Any binder for this site faces a chemical problem. The surface mixes aromatic rings and aliphatic side chains with charged groups, and covering the greasy parts can mean stripping water from the charges beside them. The target was RsfS, the ribosomal silencing factor from Bacillota, and the binder was a nanobody. Every structure and outcome here came from computer prediction, so the effects on binding are plausible guesses that have not been measured.

The target sequence was: MLTPREIADTAVKTLDAKQAKDIKLLHTTDLTVLADYFIICTATSSTHVKTLTDEVDKALSELGEPPLRREGYRGGGWILLDFGCVIVHIFQQDMREFYNLEHLWSDAEEISLSALPGPTA

The starting nanobody was: QVKLEESGGGLVQAGRSLRLSCAASEHKGNIAEMGWFRQAPGKERESVAVIEGFYGSTSYADSVKGRFTISRDNAKKTLYLQMNSLKPEDTAVYYCAAESPLIFGYDSWGQGTQVTVSS

Folding the sequences together gives this model.
């Protein structure tokens, strides 16, 4: 069983390895009861949204942490993966700009991605 | 924490029309999806019509397709449900609901407005 931070780290590394853009990892434990971490990233196409989603789902499922739910916006420009304590949002750029979820978390600590450990085992 | 207030319900004869309104307030940013749901006595709450925030795409329950139209006015922050050709089986409490973009759950609900269709 992985901790919330380990789930978040695995998701970010998977997204990065599959070339997601502008990945943000936000620590929200003190700001909301919805999750401890939110991850927001940009995909370059609807196909890339699907690929990123499938790869994060696969990586965490193989570690025993499958998502609790997977929700897609019609048209394929935005998918959410809900791991309970970690929420992953995968957007195309125009949808990311429209919803601007980072604005809601302007007070959140943004965790530096350069310090994340490499892939587990 | 979107506040939602429904209005426009009432008693109408079968075959006539009603328009429901839902005023949205106390929210930041754009809402992922809004919709109308209904619950008849002794039945489960069901989705009637939804509208997505970004593209404005609509989806309808099969039982209301061609008769009901969901729309929104972004300037007034108001969601509408135009209900034409009403049938007695449309009798229910109608709820407005909003889906947060944070978790995609419908987490804001109005108190409901009664629609009663007499034959």
């Amino acid at each position: 069983m992985l901790t919330p931070r380990e789930i978040a780290d695995t998701a970010v590394k998977t997204l990065d390895a599959k070339q997601a853009k502008d990945i943000k990892l936000l620590h929200t434990t003190d700001l909301t009861v919805l999750a401890d971490y939110f991850i927001i990233c940009t995909a370059t196409s609807s196909t890339h949204v699907k690929t990123l989603t499938d790869e994060v789902d696969k990586a965490l499922s193989e570690l025993g942490e499958p998502p609790l739910r997977r929700e897609g916006y019609r048209g394929g420009g935005w998918i959410l993966l809900d791991f309970g304590c970690v929420i992953v949002h995968i957007f195309q750029q125009d949808m990311r700009e429209f919803y601007n979820l980072e604005h809601l978390w302007s007070d959140a600590e943004e965790i530096s991605l350069s310090a994340l450990p490499g892939p587990t085992a | 924490q979107v506040k939602l207030e429904e209005s426009g319900g009432g008693l109408v004869q079968a075959g006539r029309s009603l328009r429901l309104s839902c005023a949205a307030s106390e929210h930041k940013g754009n809402i992922a999806e809004m919709g109308w749901f209904r619950q008849a006595p002794g039945k489960e709450r069901e989705s009637v019509a939804v509208i997505e925030g970004f593209y404005g795409s609509t989806s309808y329950a099969d039982s209301v397709k061609g008769r009901f139209t969901i729309s929104r006015d972004n300037a007034k922050k108001t969601l509408y449900l135009q209900m034409n050709s009403l049938k007695p089986e449309d009798t229910a409490v109608y709820y407005c609901a909003a889906e947060s973009p944070l978790i995609f759950g419908y987490d804001s609900w109005g108190q409901g407005t009664q629609v009663t269709v007499s034959s």

Residues are numbered sequentially along each chain, without an antibody numbering scheme. Each trial edited the best design so far and was compared with it. At the outset, the calculation could not place the nanobody on the target with confidence.

The first trial combined N30->V in the binder's CDR1 with G53->M in CDR2. Neither old residue had contacts that could be trusted. Predicted binding was essentially unchanged. The extra hydrophobic surface left the placement uncertain, and the starting design stayed.

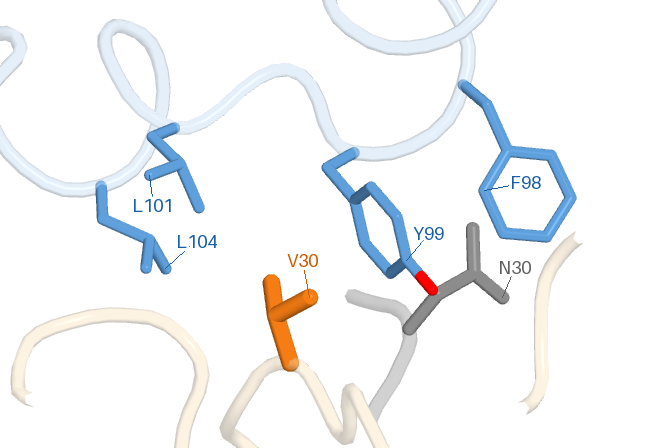
The N30->V edit near target F98, Y99, L101 and L104, with the old side chain gray, the new one orange and target residues blue. The close-ups each come from a single predicted structure, whose polar contacts are dashed; a bond that most other predictions lack is treated as absent in the text.

The second trial made F104->L in CDR3, where the phenylalanine likewise had no reliable partners. This was predicted to boost binding greatly, and it was kept. A definite complex emerged, with the leucine against target E71, W78 and L80. A smaller, branched side chain probably fitted this patch of strands more easily than a flat ring.

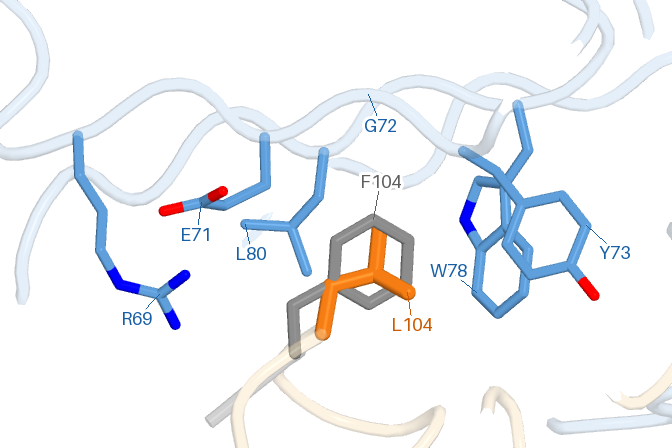
The F104->L edit beside target E71, W78 and L80.

The third trial paired G53->S with L104->Y. The glycine's backbone had hydrogen-bonded to target Y73, while the leucine lay against target E71, W78 and L80. The calculation strongly disfavored the pair, which was dropped. The placement became uncertain again. Putting a ring back at 104 was a plausible cause, although the serine may have contributed.

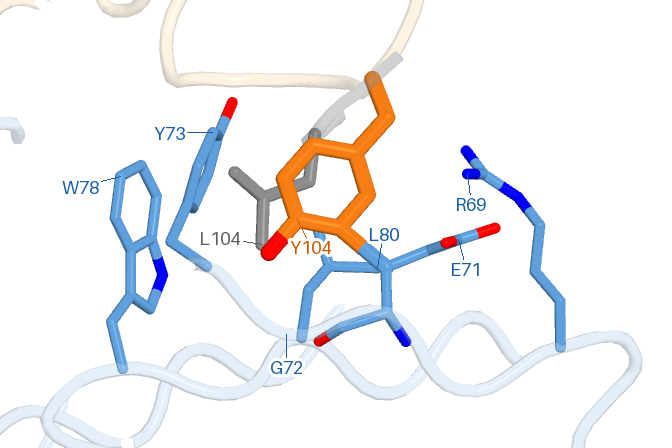
The L104->Y edit with target E71, Y73, W78 and L80.

In the fourth trial, G105->R replaced a CDR3 glycine that had no consistent contact with the target. The calculation favored it, and it joined the best design so far. The arginine rested against target R69, bringing two positive charges close together. Arginines can stack their flat ends, and added contact may have outweighed repulsion, but that explanation is tentative.

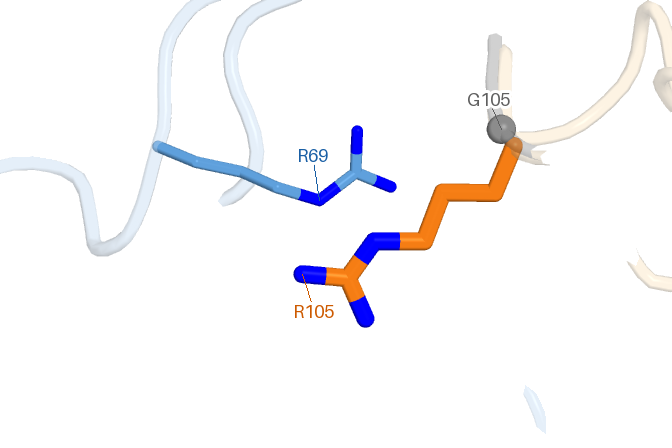
The G105->R edit next to target R69.

The fifth trial made L104->F, replacing the leucine that met target E71, W78 and L80. Predicted binding was greatly diminished, so leucine stayed. The ring reached the same residues plus target Y73, but the binder's F54 lost its contact and backbone hydrogen bond with that tyrosine. The bulkier side chain seemed to unsettle the neighboring part of the interface.

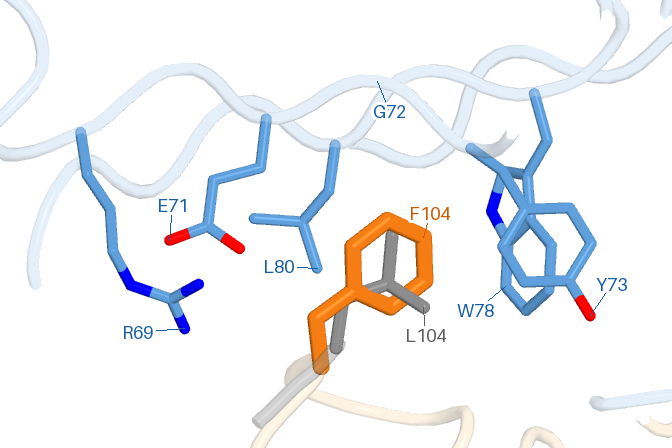
The L104->F edit among target E71, Y73, W78 and L80.

The sixth trial tried G53->L, where the glycine only grazed target Y73, F98 and Y99. The edit was disfavored by the calculation and discarded. Leucine hardly engaged those rings either, and although contacts appeared elsewhere, the binder's N30 lost its hold on target F98 and Y99. The added bulk may have shifted the loops without finding a snug fit.

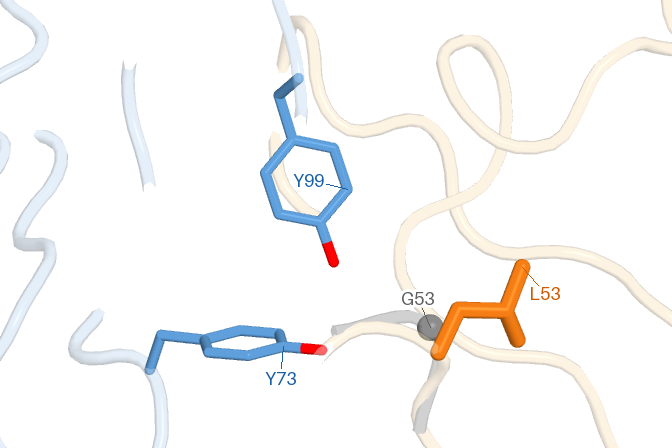
The G53->L edit near target Y73 and Y99.

The seventh trial brought S100->D and L102->T into CDR3. The serine had no lasting partner, whereas the leucine touched target L34 and W105 and made a backbone hydrogen bond to target H89. Together the edits were predicted to diminish binding and were set aside. Aspartate found no partner either. Threonine kept the hydrogen bond and W105 but exchanged L34 for target F38. A small polar residue may have covered this greasy patch poorly, though the new charge could also have mattered.

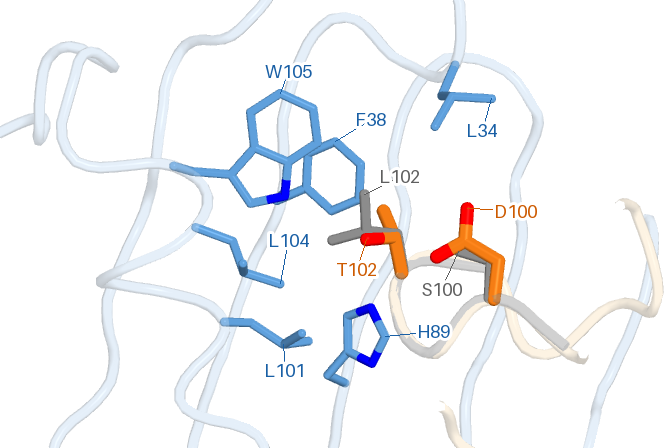
The L102->T and S100->D edits, with target L34, F38, H89 and W105.

The eighth trial combined N30->I with G53->P. The asparagine had touched target F98 and Y99 and hydrogen-bonded to the F98 backbone, while the glycine merely brushed those residues and target Y73. The pair was predicted to boost binding, and both edits were carried forward. Both new side chains settled against F98 and Y99, and the binder's A32 also reached Y99. Better nonpolar coverage of these helical aromatics apparently made up for several lost polar interactions, though the trial could not divide the credit.

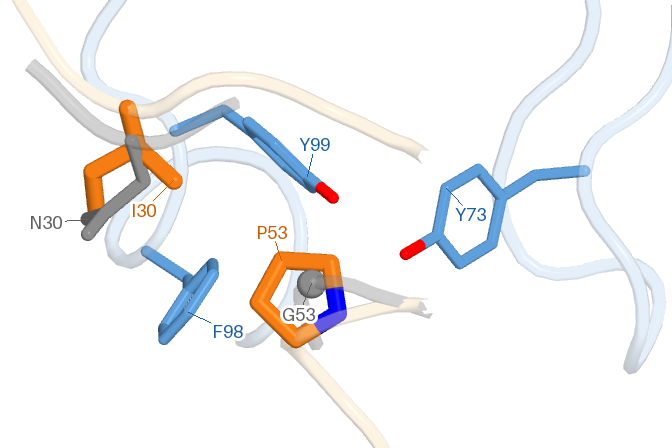
The N30->I and G53->P edits beside target Y73, F98 and Y99.

The ninth trial shortened two side chains, with I31->V and E52->D. The isoleucine had skimmed target Y99, and the glutamate had lain against target Y73 and R74, hydrogen-bonding to the tyrosine. The calculation strongly disfavored this design, and it was dropped. Valine still skimmed Y99, while aspartate kept the hydrogen bond and formed a salt bridge with R74. Meanwhile the binder's A32, F54 and P101 each lost a contact with Y73 or Y99, which may have cost more than the salt bridge offered.

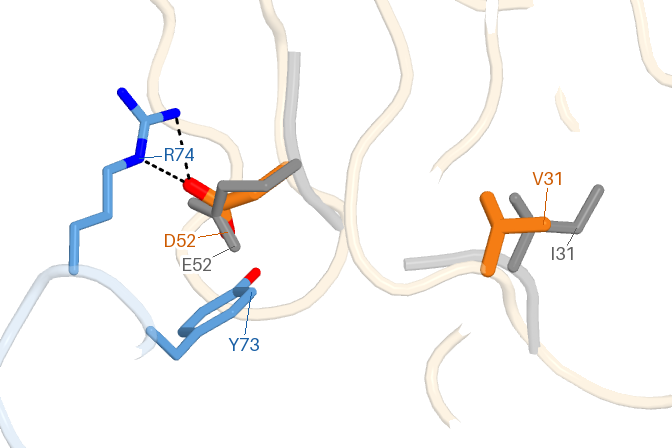
The E52->D and I31->V edits, with target Y73 and R74.

The tenth trial made P53->G, removing the ring that sat against target F98 and Y99. This was predicted to diminish binding sharply, and proline remained. Backbone hydrogen bonds to target Y73 and Y99 appeared, but the binder's Y55 and S57 lost touch with target R74. Because I30 was still present, the trial isolated the proline's value, which probably came from both its contacts and its stiffening of CDR2.

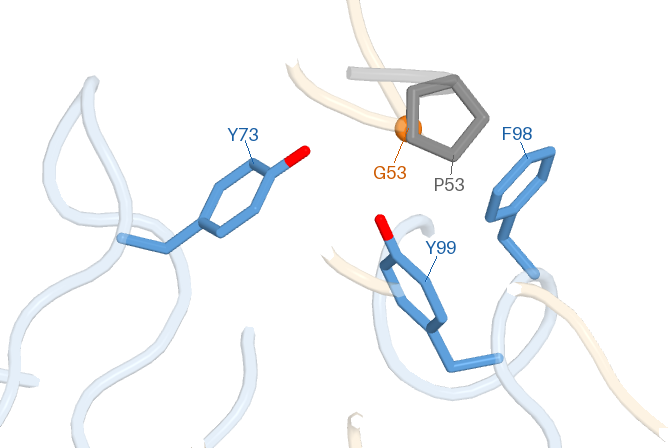
The P53->G edit near target Y73, F98 and Y99.

In the eleventh trial, E33->Q neutralized a CDR1 glutamate that formed a salt bridge with target R74. The calculation disfavored the edit, so it was not kept. Glutamine instead touched target Y73, with a backbone hydrogen bond, and the binder's E52 lost its hydrogen bond to Y73 and its contact with R74. The two side chains are nearly the same size, so the charge was probably what counted.

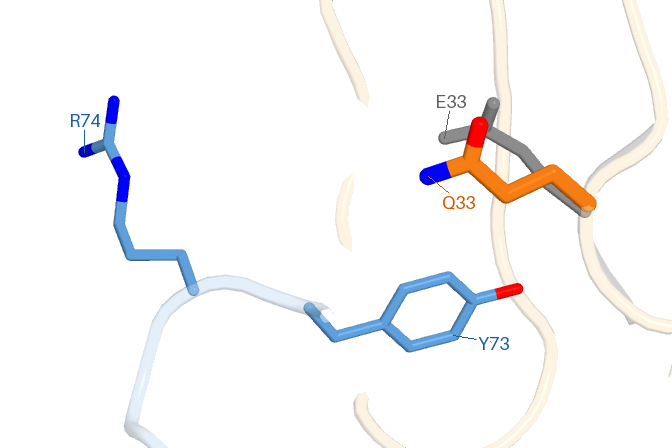
The E33->Q edit beside target Y73 and R74.

The twelfth trial joined G29->Y with F54->L. The glycine had been just within reach of the target's L104, and the phenylalanine had spanned target Y73, D94, M95 and F98. Predicted binding was diminished, and neither edit was retained. Tyrosine made fuller contact with the target's L104, but leucine reached only M95 and F98, and the binder's Y55 lost target Y73 and R74. The missing ring was a likely cause, though it was not tested alone.

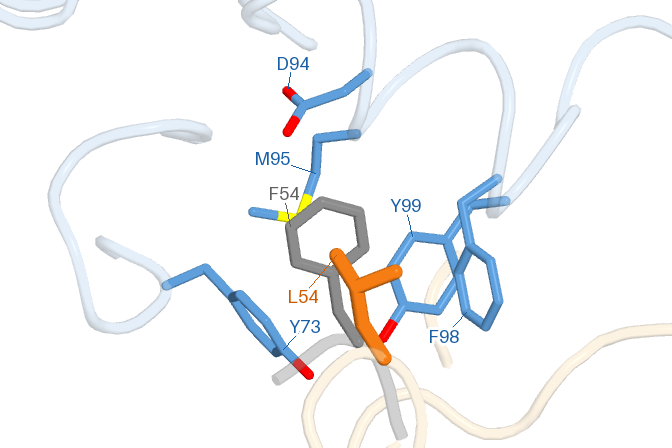
The F54->L edit with target Y73, D94, M95 and F98.

The thirteenth trial made I103->M in CDR3, where isoleucine touched target L34 and formed a backbone hydrogen bond to target R69. The calculation was about indifferent, and isoleucine stayed. Methionine preserved both interactions and extended to target I87. This spot seemed to accept either medium-sized hydrophobic side chain, with no clear reward for the extra reach.

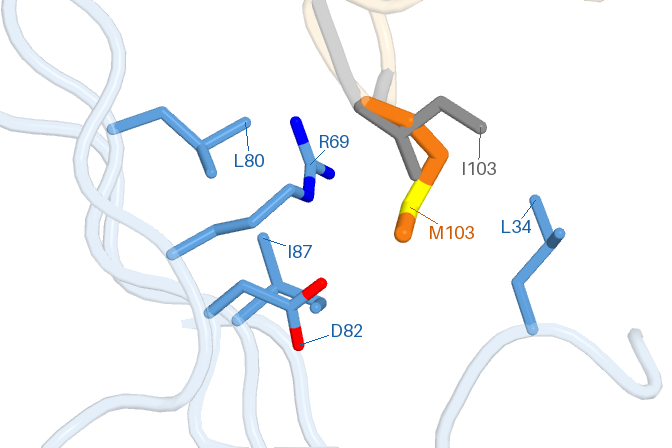
The I103->M edit near target L34, R69 and I87.

The fourteenth trial combined I103->L with L104->K. The old residues had met target L34 and R69 at the first position, and target E71, W78 and L80 at the second. The combination was strongly disfavored by the calculation and discarded. Both replacements kept those partners, and leucine added target I87, but the binder's I30 left target F98 and Y99. Lysine formed no salt bridge with E71, so a charge against W78 and L80 was the likelier culprit, though the edits were not separated.

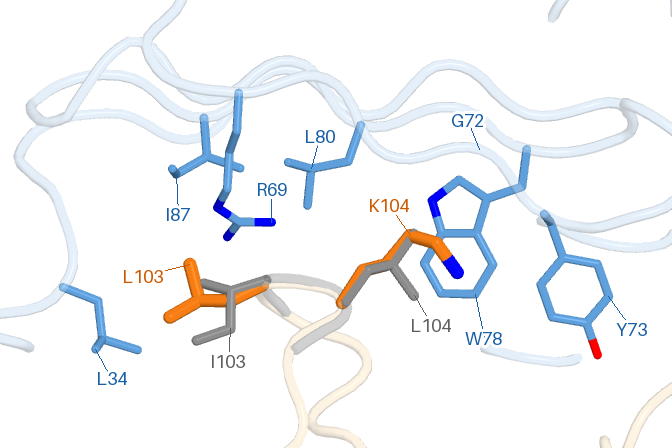
The L104->K and I103->L edits among target L34, R69, W78, L80 and I87.

The fifteenth trial removed two side chains through I103->G and R105->G. Isoleucine had touched target L34 and bonded through its backbone to target R69, against which the arginine also rested. A large drop in binding was predicted, and both edits were rejected. The nanobody could no longer be placed reliably. An earlier design had docked with glycine at 105, so losing the isoleucine, or loosening the loop twice over, probably contributed.

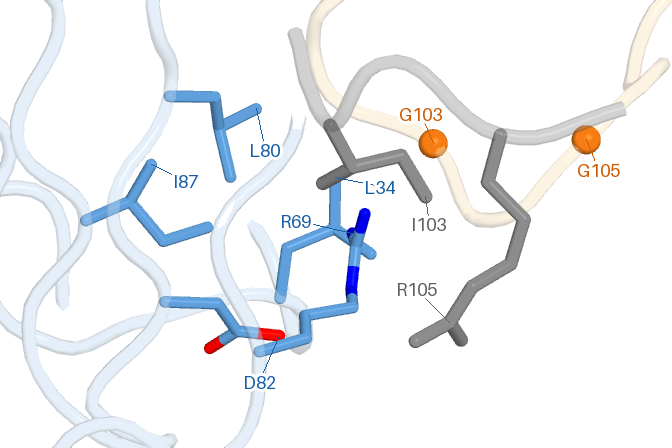
The I103->G and R105->G edits near target L34, R69 and I87.

The sixteenth trial tried F54->M on the ring that touched target Y73, D94, M95 and F98. The calculation strongly disfavored it, and phenylalanine stayed. Methionine kept the three helix contacts but missed Y73, and the binder's Y55 lost target Y73, R74 and M95. As the leucine variant had suggested, a broad ring seemed necessary to span the target's helix and loop.

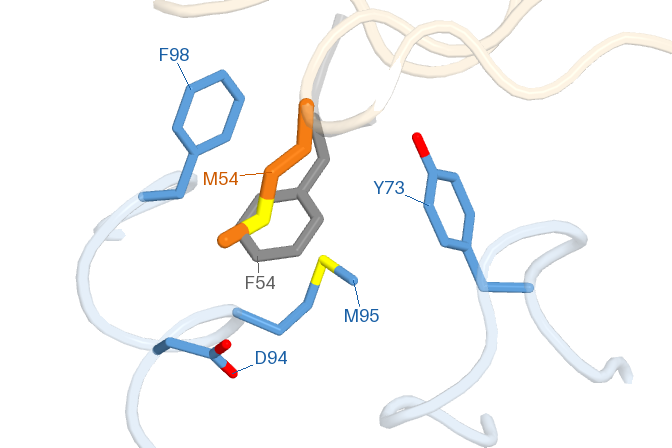
The F54->M edit beside target Y73, D94, M95 and F98.

The seventeenth trial paired K28->M with I103->W. Lysine had lightly brushed the target's L104, while isoleucine had its contact with target L34 and backbone bond to target R69. The pair was predicted to diminish binding greatly and was dropped. Methionine found no stable partner. Tryptophan kept the old interactions and added target A35, F38 and I87, but the binder's F54, P101 and L102 each lost a contact. Its bulk may have displaced them, although the methionine's share was unknown.

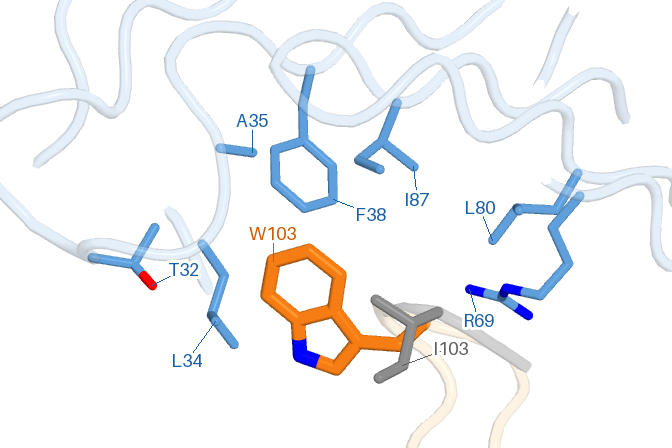
The I103->W edit among target L34, A35, F38, R69 and I87.

The eighteenth trial made P53->W, replacing the proline that lay against target F98 and Y99. Predicted binding was sharply diminished, and the edit was discarded. Despite its size, tryptophan only grazed those rings and target Y73, while the binder's I30 lost F98 and its A32 lost Y99. Together with the glycine and leucine variants, this suggested that proline's compact, rigid shape mattered more than hydrophobic bulk.

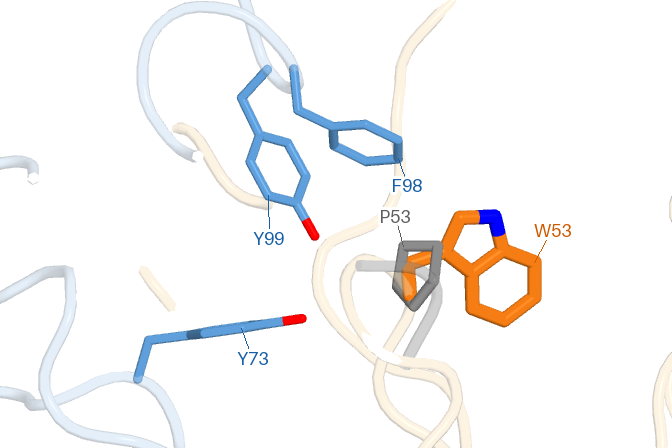
The P53->W edit near target Y73, F98 and Y99.

The best design overall was therefore the one from the eighth trial, carrying N30->I, G53->P, F104->L and G105->R. The calculation favored it by a large margin over the start and modelled its interface with confidence.

Its sequence was: QVKLEESGGGLVQAGRSLRLSCAASEHKGIIAEMGWFRQAPGKERESVAVIEPFYGSTSYADSVKGRFTISRDNAKKTLYLQMNSLKPEDTAVYYCAAESPLILRYDSWGQGTQVTVSS

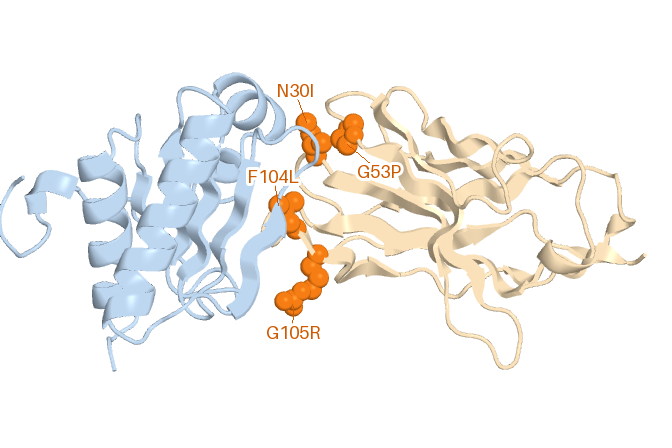
The final complex, with the target pale blue, the binder pale orange and the side chains that differ from the start as orange spheres.

So what did this target want from a binder? In CDR3, the predictions favored leucine at 104 against target W78 and L80, and a medium-sized hydrophobic residue at 103 beside target L34. They favored arginine at 105 over glycine, despite the like charge of target R69. Leucine at 102 covered the greasy patch around target L34, F38 and W105, although it was never changed alone.

In the other loops, the predictions favored proline at 53 against target F98 and Y99, phenylalanine at 54 between target Y73 and the helix, and a negative charge at 33 for target R74. The binder's I30, E52 and Y55 also lined the interface, but their individual worth was not established.

The calculation argued against aromatic rings at 104, glycine or bulky residues at 53, and giving up the ring at 54. From paired edits, it also cautioned against lysine at 104, threonine at 102, aspartate at 52, and glycine or tryptophan at 103. Above all, the predictions favored side chains that fitted without disturbing their neighbors, since a contact gained in one place often came with losses in another.